# Designing an antibody against an acyl-CoA thioester hydrolase

The target is an acyl-CoA thioester hydrolase from Hyphomicrobiales.

Target sequence: MSGLVTFVGVAHPWMCDVMGHMNVRHYAAMFDDASFQLLGHIAGKIPDAGFGWADMRSTTEYKREVQAGDLLTIRSHVVKIGRSSLTFRQTMVGSLDGELRAVNETTTVHFDQVARRSMPLEPEMRVRAEQLLAE

The site combines a turn between two strands with the helix and tail that end the chain. The binder is an antibody Fv.

Starting design: VH: DVQLVESGGGLVQPGGSLRLSCTVSGIIRRSNGITWVRQAPGKGLEYIGYITSSGSTRYADSVKGRFTISKDTSKNTVYLQMNSLRAEDTAVYYCARDRRALSALDLWGQGTLVTVSS VL: DIQMTQSPSTLSASVGDRVTITCQSSQNISDDSSVSWYQQKPGKAPKLLIYWDKTLQSGVPSRFSGSGSGTEFTLTISSLQPDDFATYYCAGREFGKTITFGQGTKLEIK

The predicted pose of the binder on its target:
């Protein structure tokens, strides 16, 4: 299993509907938390008032229901390194069975908040993202 | 530091086969690859193919089906097997480190000459 | 694949001159694609000068610069030195795909 572990968690009963299935908002929250961990690793810092990341596109595919009490692991890897953008793929699996639950793919842009425009990835960001590329 | 050294070049008859080696000193990261580029006498650079650290390969149309790239991780060596050689395959053959983060070939060997002649 | 058409084929210049070499790509160079530049001296392997259109490789003198956007890209040498007489190649590439070289520009002493 490739990628950086970017999230581990539990599908608590309060996250689930009356059928015992985790609501999609919690998948989204968990993938979002995973993306912060990935981008923090790649950038070596967290966003501030001068720059950050702006998501351009995010797609989630739900492969198998998550049930109350399930233990979850998300692994993230880089799919594409652009001039100013990164595309990464995040895979949510059951921590005990390794079986796929959901997949997220997100494209984000390195963003200059003062100038309100994209800016090129920094050289060190490119090196760290390269180390996380999947084949 | 990383160095690349090609070997195995020489004179071969049309229709023959030859195997080139690219020996890597140092560490090639999982996300980097090795690309083969050739240069016919007096001509420009021509992409041949590449291999990733995981073993995935891709080839130029001009050599697809005749050339095969493989690696032996225990020897830090990448091979270019050339079959059904033709006169137009005469060239200096380079191996180069393929940096996907740079989208460029940042380190080259010194090349090995292959001459295909009767 | 991106095709690169390079001009001129041969360029004569004197030490101290500013020289410009141009490459045209067959398709627009976007966020996912790039142009790189290489220098090759006779009997030697090529050397990377510039990647991602204009980023200077470590150890390359600052008199070299890259520029361009869309389908037209240039390599400029601001003040030609004796060591700069060589053949120059551009290359185009989409991320993770085949690299494609221009046909080369031979830079000669006038």
């Amino acid at each position: 299993m490739s990628g950086l572990v970017t999230f581990v968690g539990v599908a608590h009963p309060w996250m689930c509907d009356v059928m015992g299935h985790m609501n999609v908002r919690h998948y989204a929250a968990m993938f979002d938390d995973a993306s912060f961990q990935l981008l923090g690793h790649i950038a070596g810092k967290i966003p501030d008032a001068g720059f950050g990341w702006a998501d351009m596109r995010s797609t989630t595919e739900y492969k198998r229901e998550v049930q109350a009490g399930d233990l979850l692991t998300i692994r993230s890897h880089v799919v594409k390194i652009g001039r100013s953008s990164l595309t990464f793929r995040q895979t949510m699996v059951g921590s005990l069975d390794g079986e796929l639950r959901a997949v997220n793919e997100t494209t984000t842009v390195h963003f200059d908040q003062v100038a309100r425009r994209s800016m090129p990835l920094e050289p060190e960001m490119r090196v760290r993202a390269e180390q996380l590329l999947a084949e | 530091d990383v160095q690349l050294v090609e070997s195995g070049g020489g004179l071969v008859q049309p229709g023959g086969s030859l195997r080139l080696s690219c020996t890597v000193s140092g560490i090639i990261r999982r996300s980097n690859g090795i690309t083969w580029v050739r240069q016919a006498p007096g001509k420009g650079l021509e992409y041949i193919g590449y291999i990733t650290s995981s073993g995935s390969t891709r080839y130029a149309d001009s050599v697809k089906g005749r050339f095969t790239i493989s690696k032996d991780t225990s020897k830090n060596t990448v091979y270019l097997q050339m079959n059904s050689l033709r006169a137009e395959d005469t060239a200096v053959y380079y191996c180069a480190r393929d940096r996907r983060a740079l989208s460029a070939l940042d380190l080259w060997g010194q090349g090995t000459l292959v001459t295909v002649s009767s | 694949d991106i095709q690169m058409t390079q001009s001129p084929s041969t360029l004569s210049a004197s030490v101290g001159d500013r020289v410009t070499i141009t490459c045209q790509s067959s398709q627009n160079i976007s966020d996912d694609s790039s142009v790189s530049w290489y220098q090759q001296k006779p009997g030697k392997a090529p050397k990377l000068l510039i990647y991602w259109d204009k980023t200077l490789q470590s150890g390359v003198p600052s008199r070299f610069s890259g520029s361009g956007s869309g389908t037209e890209f240039t390599l400029t040498i601001s003040s030609l030195q004796p060591d700069d007489f060589a053949t120059y190649y551009c290359a185009g590439r989409e991320f993770g795909k085949t690299i494609t070289f221009g046909q080369g520009t031979k830079l000669e002493i006038k």

The prefixes H: and L: mark heavy and light chain residues, numbered sequentially along each chain, and target residues have no prefix. At the start, the light chain mainly covers the turn and its flanks, K80 to S85, while the heavy chain meets R126, E130, L133 and E135. Nothing here is measured: all structures and outcomes are predictions. Each trial builds on the current lead, initially the starting design, and is compared with it.

Trial 1. There is reason to expect that H:A101L + L:I29F makes binding much weaker. In the current lead, H:A101 rests against R126 and E130 and hydrogen bonds to E130 through its backbone, while L:I29 only grazes R83. Leucine may be too bulky beside the helix, but the variant cannot be placed reliably, and either replacement could be responsible. Neither is kept.

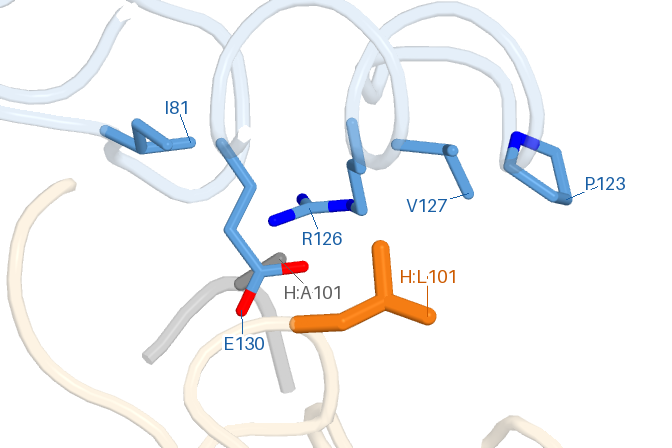
H:A101L near I81, P123, R126, V127 and E130, with the old side chain gray, the new one orange and target residues blue. Each close-up shows one of several predicted models, with close polar atoms joined by dashes; the text follows the consensus of the predictions, so the two can differ.

Trial 2. For L:S34P + L:F95Y, the model expects binding to hold. Proline, like L:S34, just brushes R83. L:F95 lies against K80, I81 and L133, whereas the more polar tyrosine keeps only K80. H:R100 gains a hydrogen bond to the V79 backbone, but both it and H:S31 lose one to E130. Gains and losses may offset each other, and the current lead stays.

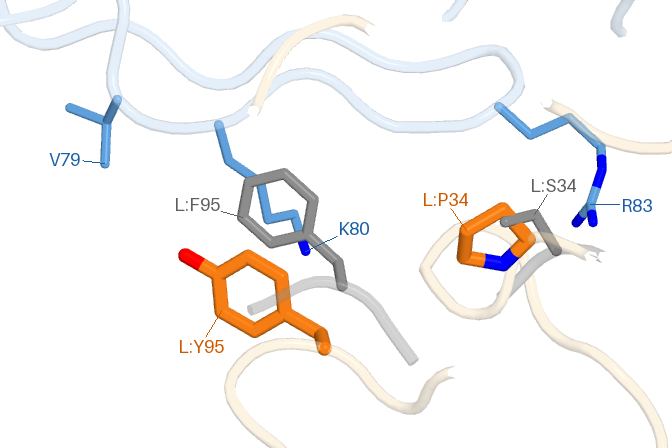
L:F95Y and L:S34P with V79, K80 and R83, the old binder superimposed on the new pose.

Trial 3. The L:I29Q + L:D32V variant is predicted to bind about as well as the current lead. Valine still touches K80 but cannot form the salt bridge that L:D32 makes. Glutamine sits more fully against R83, and H:R99 settles against E130. Either the bridge is dispensable or the added packing compensates. The pair is not adopted.

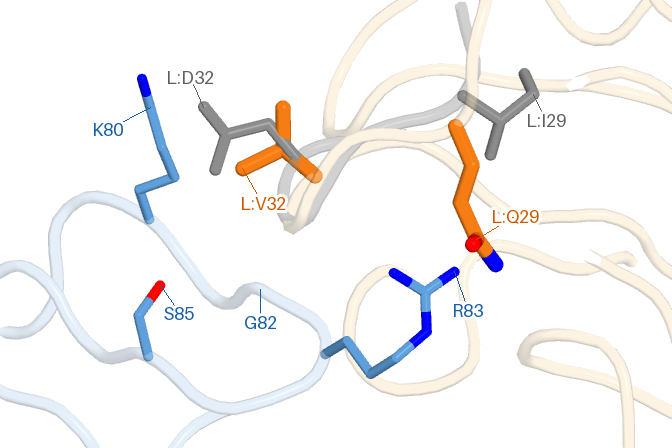
L:D32V and L:I29Q beside K80, G82, R83 and S85.

Trial 4. According to the prediction, H:A101N + L:S30G binds far worse than the current lead. No dependable complex emerges, and both are dropped. Asparagine brings a larger, polar group to where alanine meets the helix. L:S30 bonds to R83 through its backbone, which glycine could also do, though it might loosen the loop.

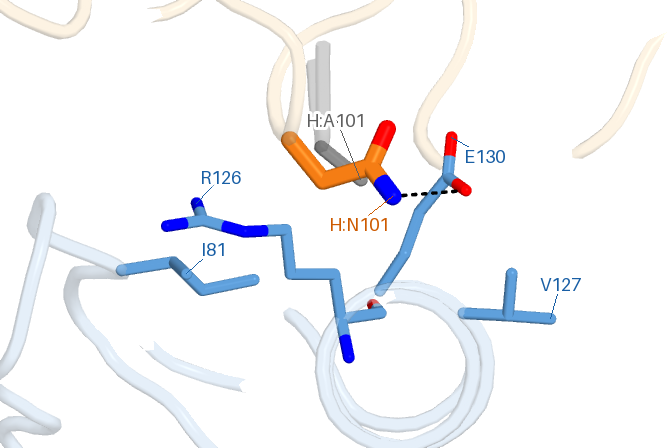
H:A101N with I81, R126, V127 and E130.

Trial 5. L:D31S + L:W52S can be expected to weaken binding greatly. L:D31 normally hydrogen bonds to the R83 and S84 backbones and to S85, while L:W52 covers G82, R83 and R126. Two serines probably cannot stand in for a carboxylate and a broad ring, although the new contacts are too uncertain to read. The current lead stands.

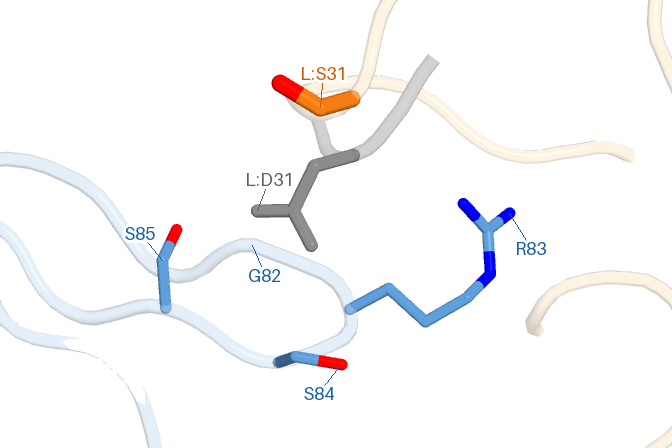
L:D31S with G82, R83, S84 and S85, the variant superimposed on the earlier pose.

Trial 6. For H:S53M + H:S56N, the model expects binding to rise. H:S53 only skims E135, H:S56 has no lasting contact, and neither new residue holds on to the target. Elsewhere, H:R29 now meets Q131, and H:N32 touches and hydrogen bonds to E130 as H:S31 stops resting on it. The benefit therefore looks indirect, perhaps a shift in the neighboring CDR-H1 loop. This variant becomes the current lead.

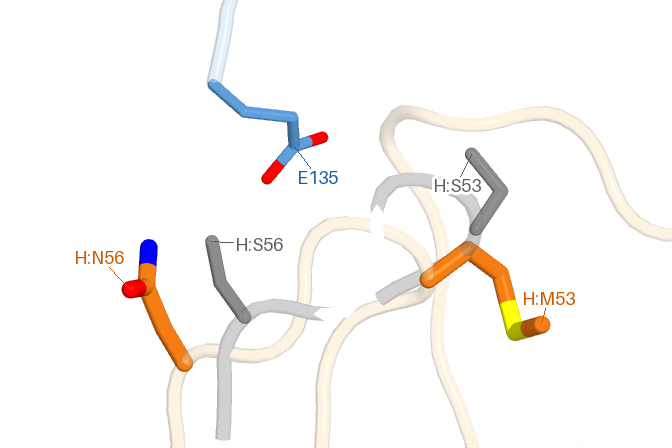
H:S53M and H:S56N shown with E135.

Trial 7. Set against the current lead, H:A101Q + L:W52Q is computed to be a much weaker binder. One glutamine adds length where alanine fits against R126 and E130, and the other removes the aromatic face over G82, R83 and R126. Crowding and lost packing are both plausible, but there is no trustworthy structure to decide between them. Both are discarded.

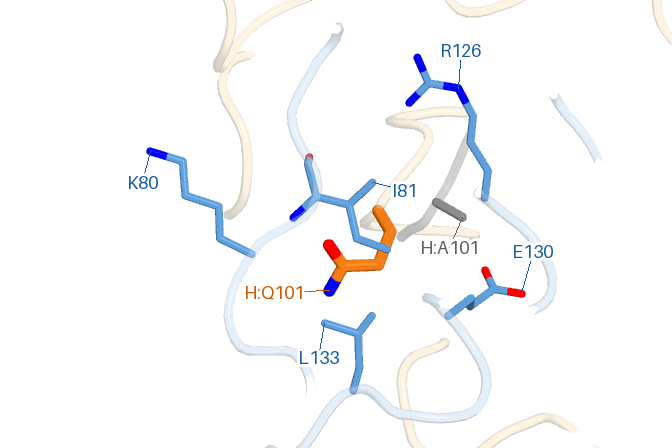
H:A101Q with K80, I81, R126, E130 and L133, the variant overlaid on the earlier pose.

Trial 8. The prediction has H:S54R + L:D31Y binding far worse than the current lead. H:S54 lies against E135, where arginine might in principle find an opposite charge. Tyrosine, however, puts a large neutral ring in place of the aspartate that bonds to the turn. That seems the likelier problem, though the variant's placement is uncertain. Neither goes forward.

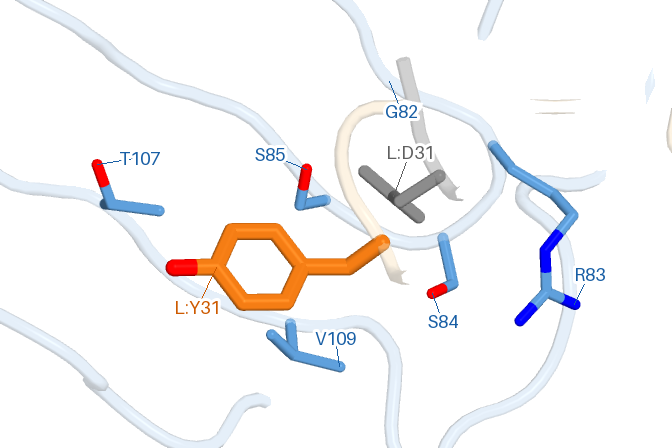
L:D31Y with G82 to S85, T107 and V109.

Trial 9. There is reason to expect that H:T52S + L:F95W strengthens binding. In the current lead L:F95 touches only K80, and tryptophan extends that contact to I81 and L133, as phenylalanine does in the starting design. Serine merely gives up the faint contact of H:T52 with E135. The larger ring plausibly fills this mostly nonpolar patch better, though its effect is not isolated. Both replacements join the current lead.

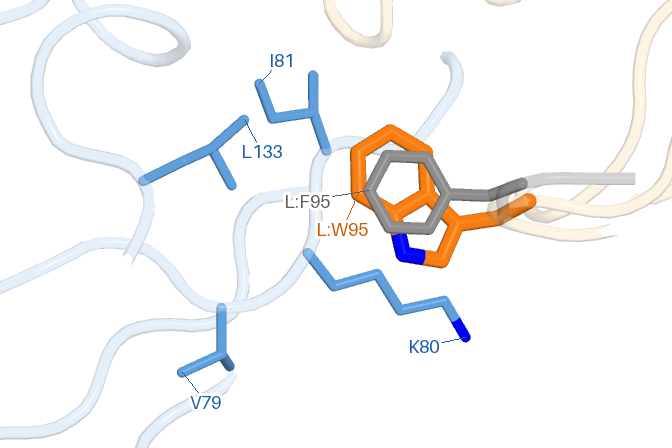
L:F95W with V79, K80, I81 and L133.

Trial 10. For H:R30K + H:R100W, the model expects binding to fall. H:R30 forms a salt bridge with E135 in the current lead, and lysine loses it despite having the same charge. Tryptophan lies against E135, where H:R100 lies against L133. H:R29 also leaves Q131, and H:N32 and H:A101 lose their hydrogen bonds to E130, suggesting a looser hold along the helix. The pair is set aside.

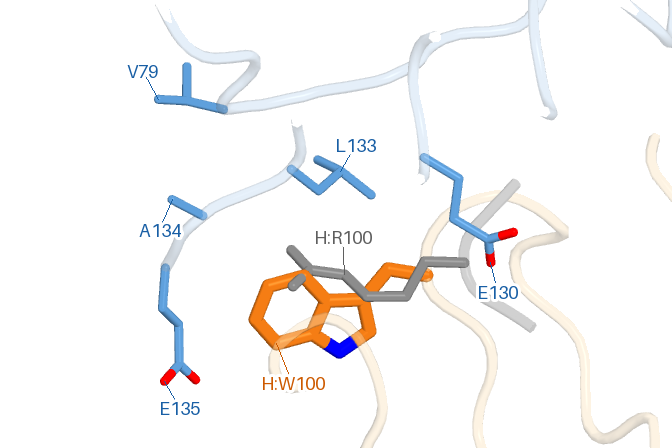
H:R100W with V79, E130, L133, A134 and E135.

Trial 11. The H:A101N + L:D31W variant is a far weaker predicted binder than the current lead. It enlarges both the alanine against the helix and the aspartate at the turn, so it may disrupt both halves of the site. The model finds no convincing arrangement for the complex, and neither replacement is retained.

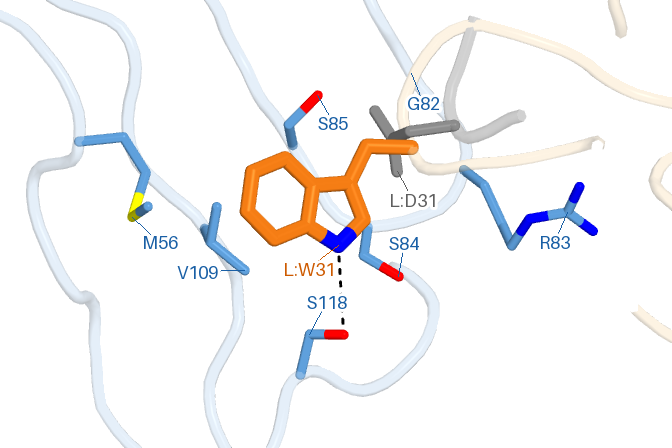
L:D31W with G82 to S85, M56, V109 and S118.

Trial 12. According to the prediction, L:D31S + L:T55S binds worse than the current lead. L:S31 only brushes G82 and R83 and makes none of the aspartate's hydrogen bonds, while L:S55 loses a marginal contact with P123. A new backbone bond from H:A101 to R126 does not make up the difference. The turn appears to need the reach and charge of aspartate, beyond mere polarity. The current lead is unchanged.

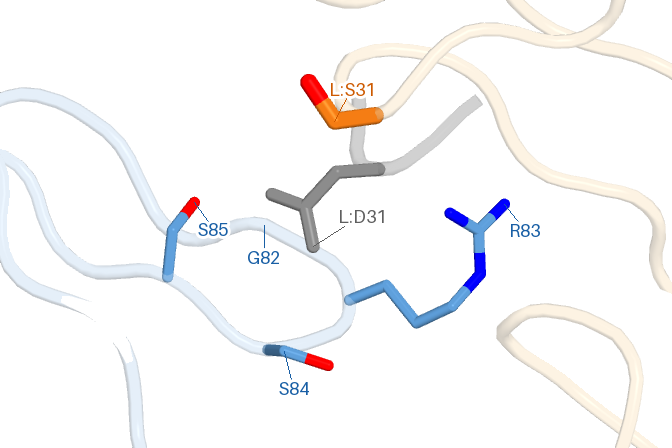
L:D31S beside G82, R83, S84 and S85.

Trial 13. H:D98L + L:S33F can be expected to make binding stronger. Neither H:D98 nor its leucine replacement has a stable target contact, and L:F33 keeps the serine's backbone bond to R83, so direct contacts do not explain the gain. Elsewhere, H:R100 adds a hydrogen bond to the A134 backbone, L:D31 adds one to the S85 backbone, and H:A101 moves its backbone bond from E130 to R126. The loops may simply sit better. The variant becomes the current lead.

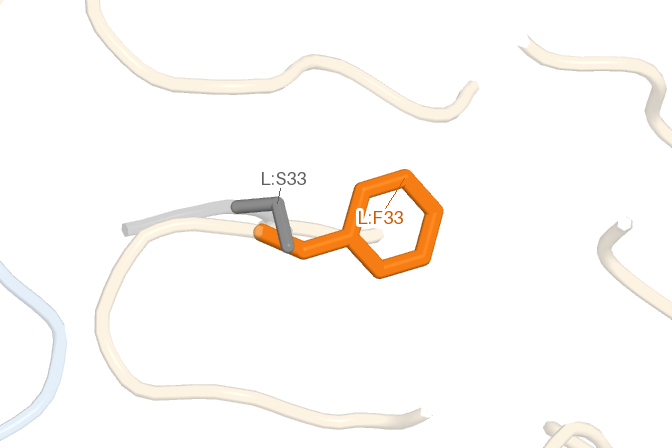
L:S33F, with no target residue near enough to draw.

Trial 14. For H:R29Q + H:A101L, the model expects binding to fall sharply. Glutamine trades the contact of H:R29 with Q131 for a glancing one with E130. Leucine keeps the alanine's contacts and even reaches I81, and L:W95 gains a bond to the V79 backbone. Yet H:N32 loses its bond to E130, H:R99 stops resting on that residue, and L:W52 leaves G82. The extra bulk may wedge its neighbors away from the target. Both replacements are dropped.

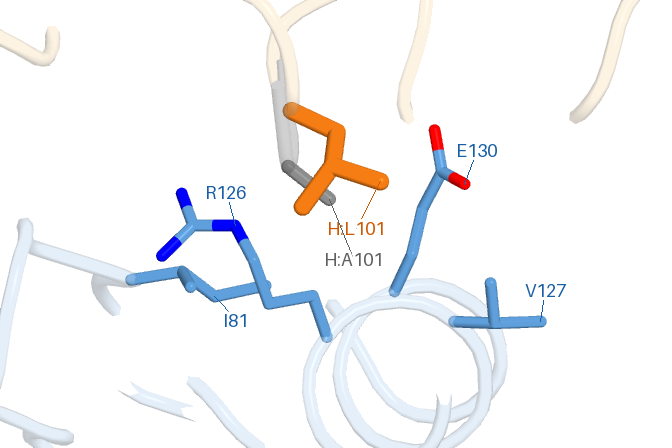
H:A101L among I81, R126, V127 and E130.

Trial 15. Compared with the current lead, H:S54G + H:S103R is modelled as a weaker binder. H:S54 now touches and hydrogen bonds to E135, and glycine does neither. Arginine reaches the I81 backbone from a position with no previous steady contact, but H:A101 loses its bond to R126. The new hydrogen bond apparently does not repay these losses, and the pair is not kept.

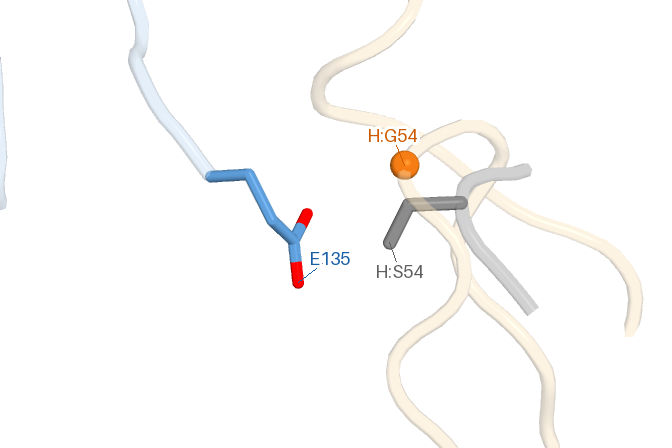
H:S54G shown with E135.

The best design comes from trial 13 and is predicted to bind far better than the start. It carries H:T52S + H:S53M + H:S56N + H:D98L + L:S33F + L:F95W.

Final design: VH: DVQLVESGGGLVQPGGSLRLSCTVSGIIRRSNGITWVRQAPGKGLEYIGYISMSGNTRYADSVKGRFTISKDTSKNTVYLQMNSLRAEDTAVYYCARLRRALSALDLWGQGTLVTVSS VL: DIQMTQSPSTLSASVGDRVTITCQSSQNISDDFSVSWYQQKPGKAPKLLIYWDKTLQSGVPSRFSGSGSGTEFTLTISSLQPDDFATYYCAGREWGKTITFGQGTKLEIK

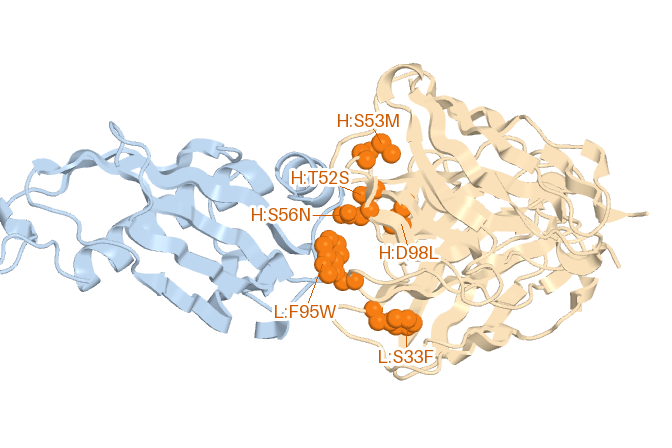
The final complex, with the target pale blue, the binder pale orange and side chains that differ from the start as orange spheres.

What does this target want? Every trial pairs two replacements, so single-position lessons are inferences. At the turn, the predictions favor the aspartate of L:D31, hydrogen bonded to R83, S84 and S85. They favor broad aromatic rings on either side: L:W52 over G82, R83 and R126, and L:W95 over K80, I81 and L133. Acidic L:D53 and L:D32 pair with R83 and K80 respectively, although the K80 bridge looks negotiable.

Along the helix and tail, the predictions favor the small side chain of H:A101, with H:R99 and H:N32 supplying charge and hydrogen bonding to E130, H:R100 lying along L133 and bonding to A134, and H:S54 bonding to E135. Loop positions with little direct contact are also worth varying, since they feature in every predicted gain. The predictions argue against enlarging H:A101, giving L:D31 a serine or an aromatic ring, removing the ring of L:W52, or accepting one new contact at the cost of the bonds around it.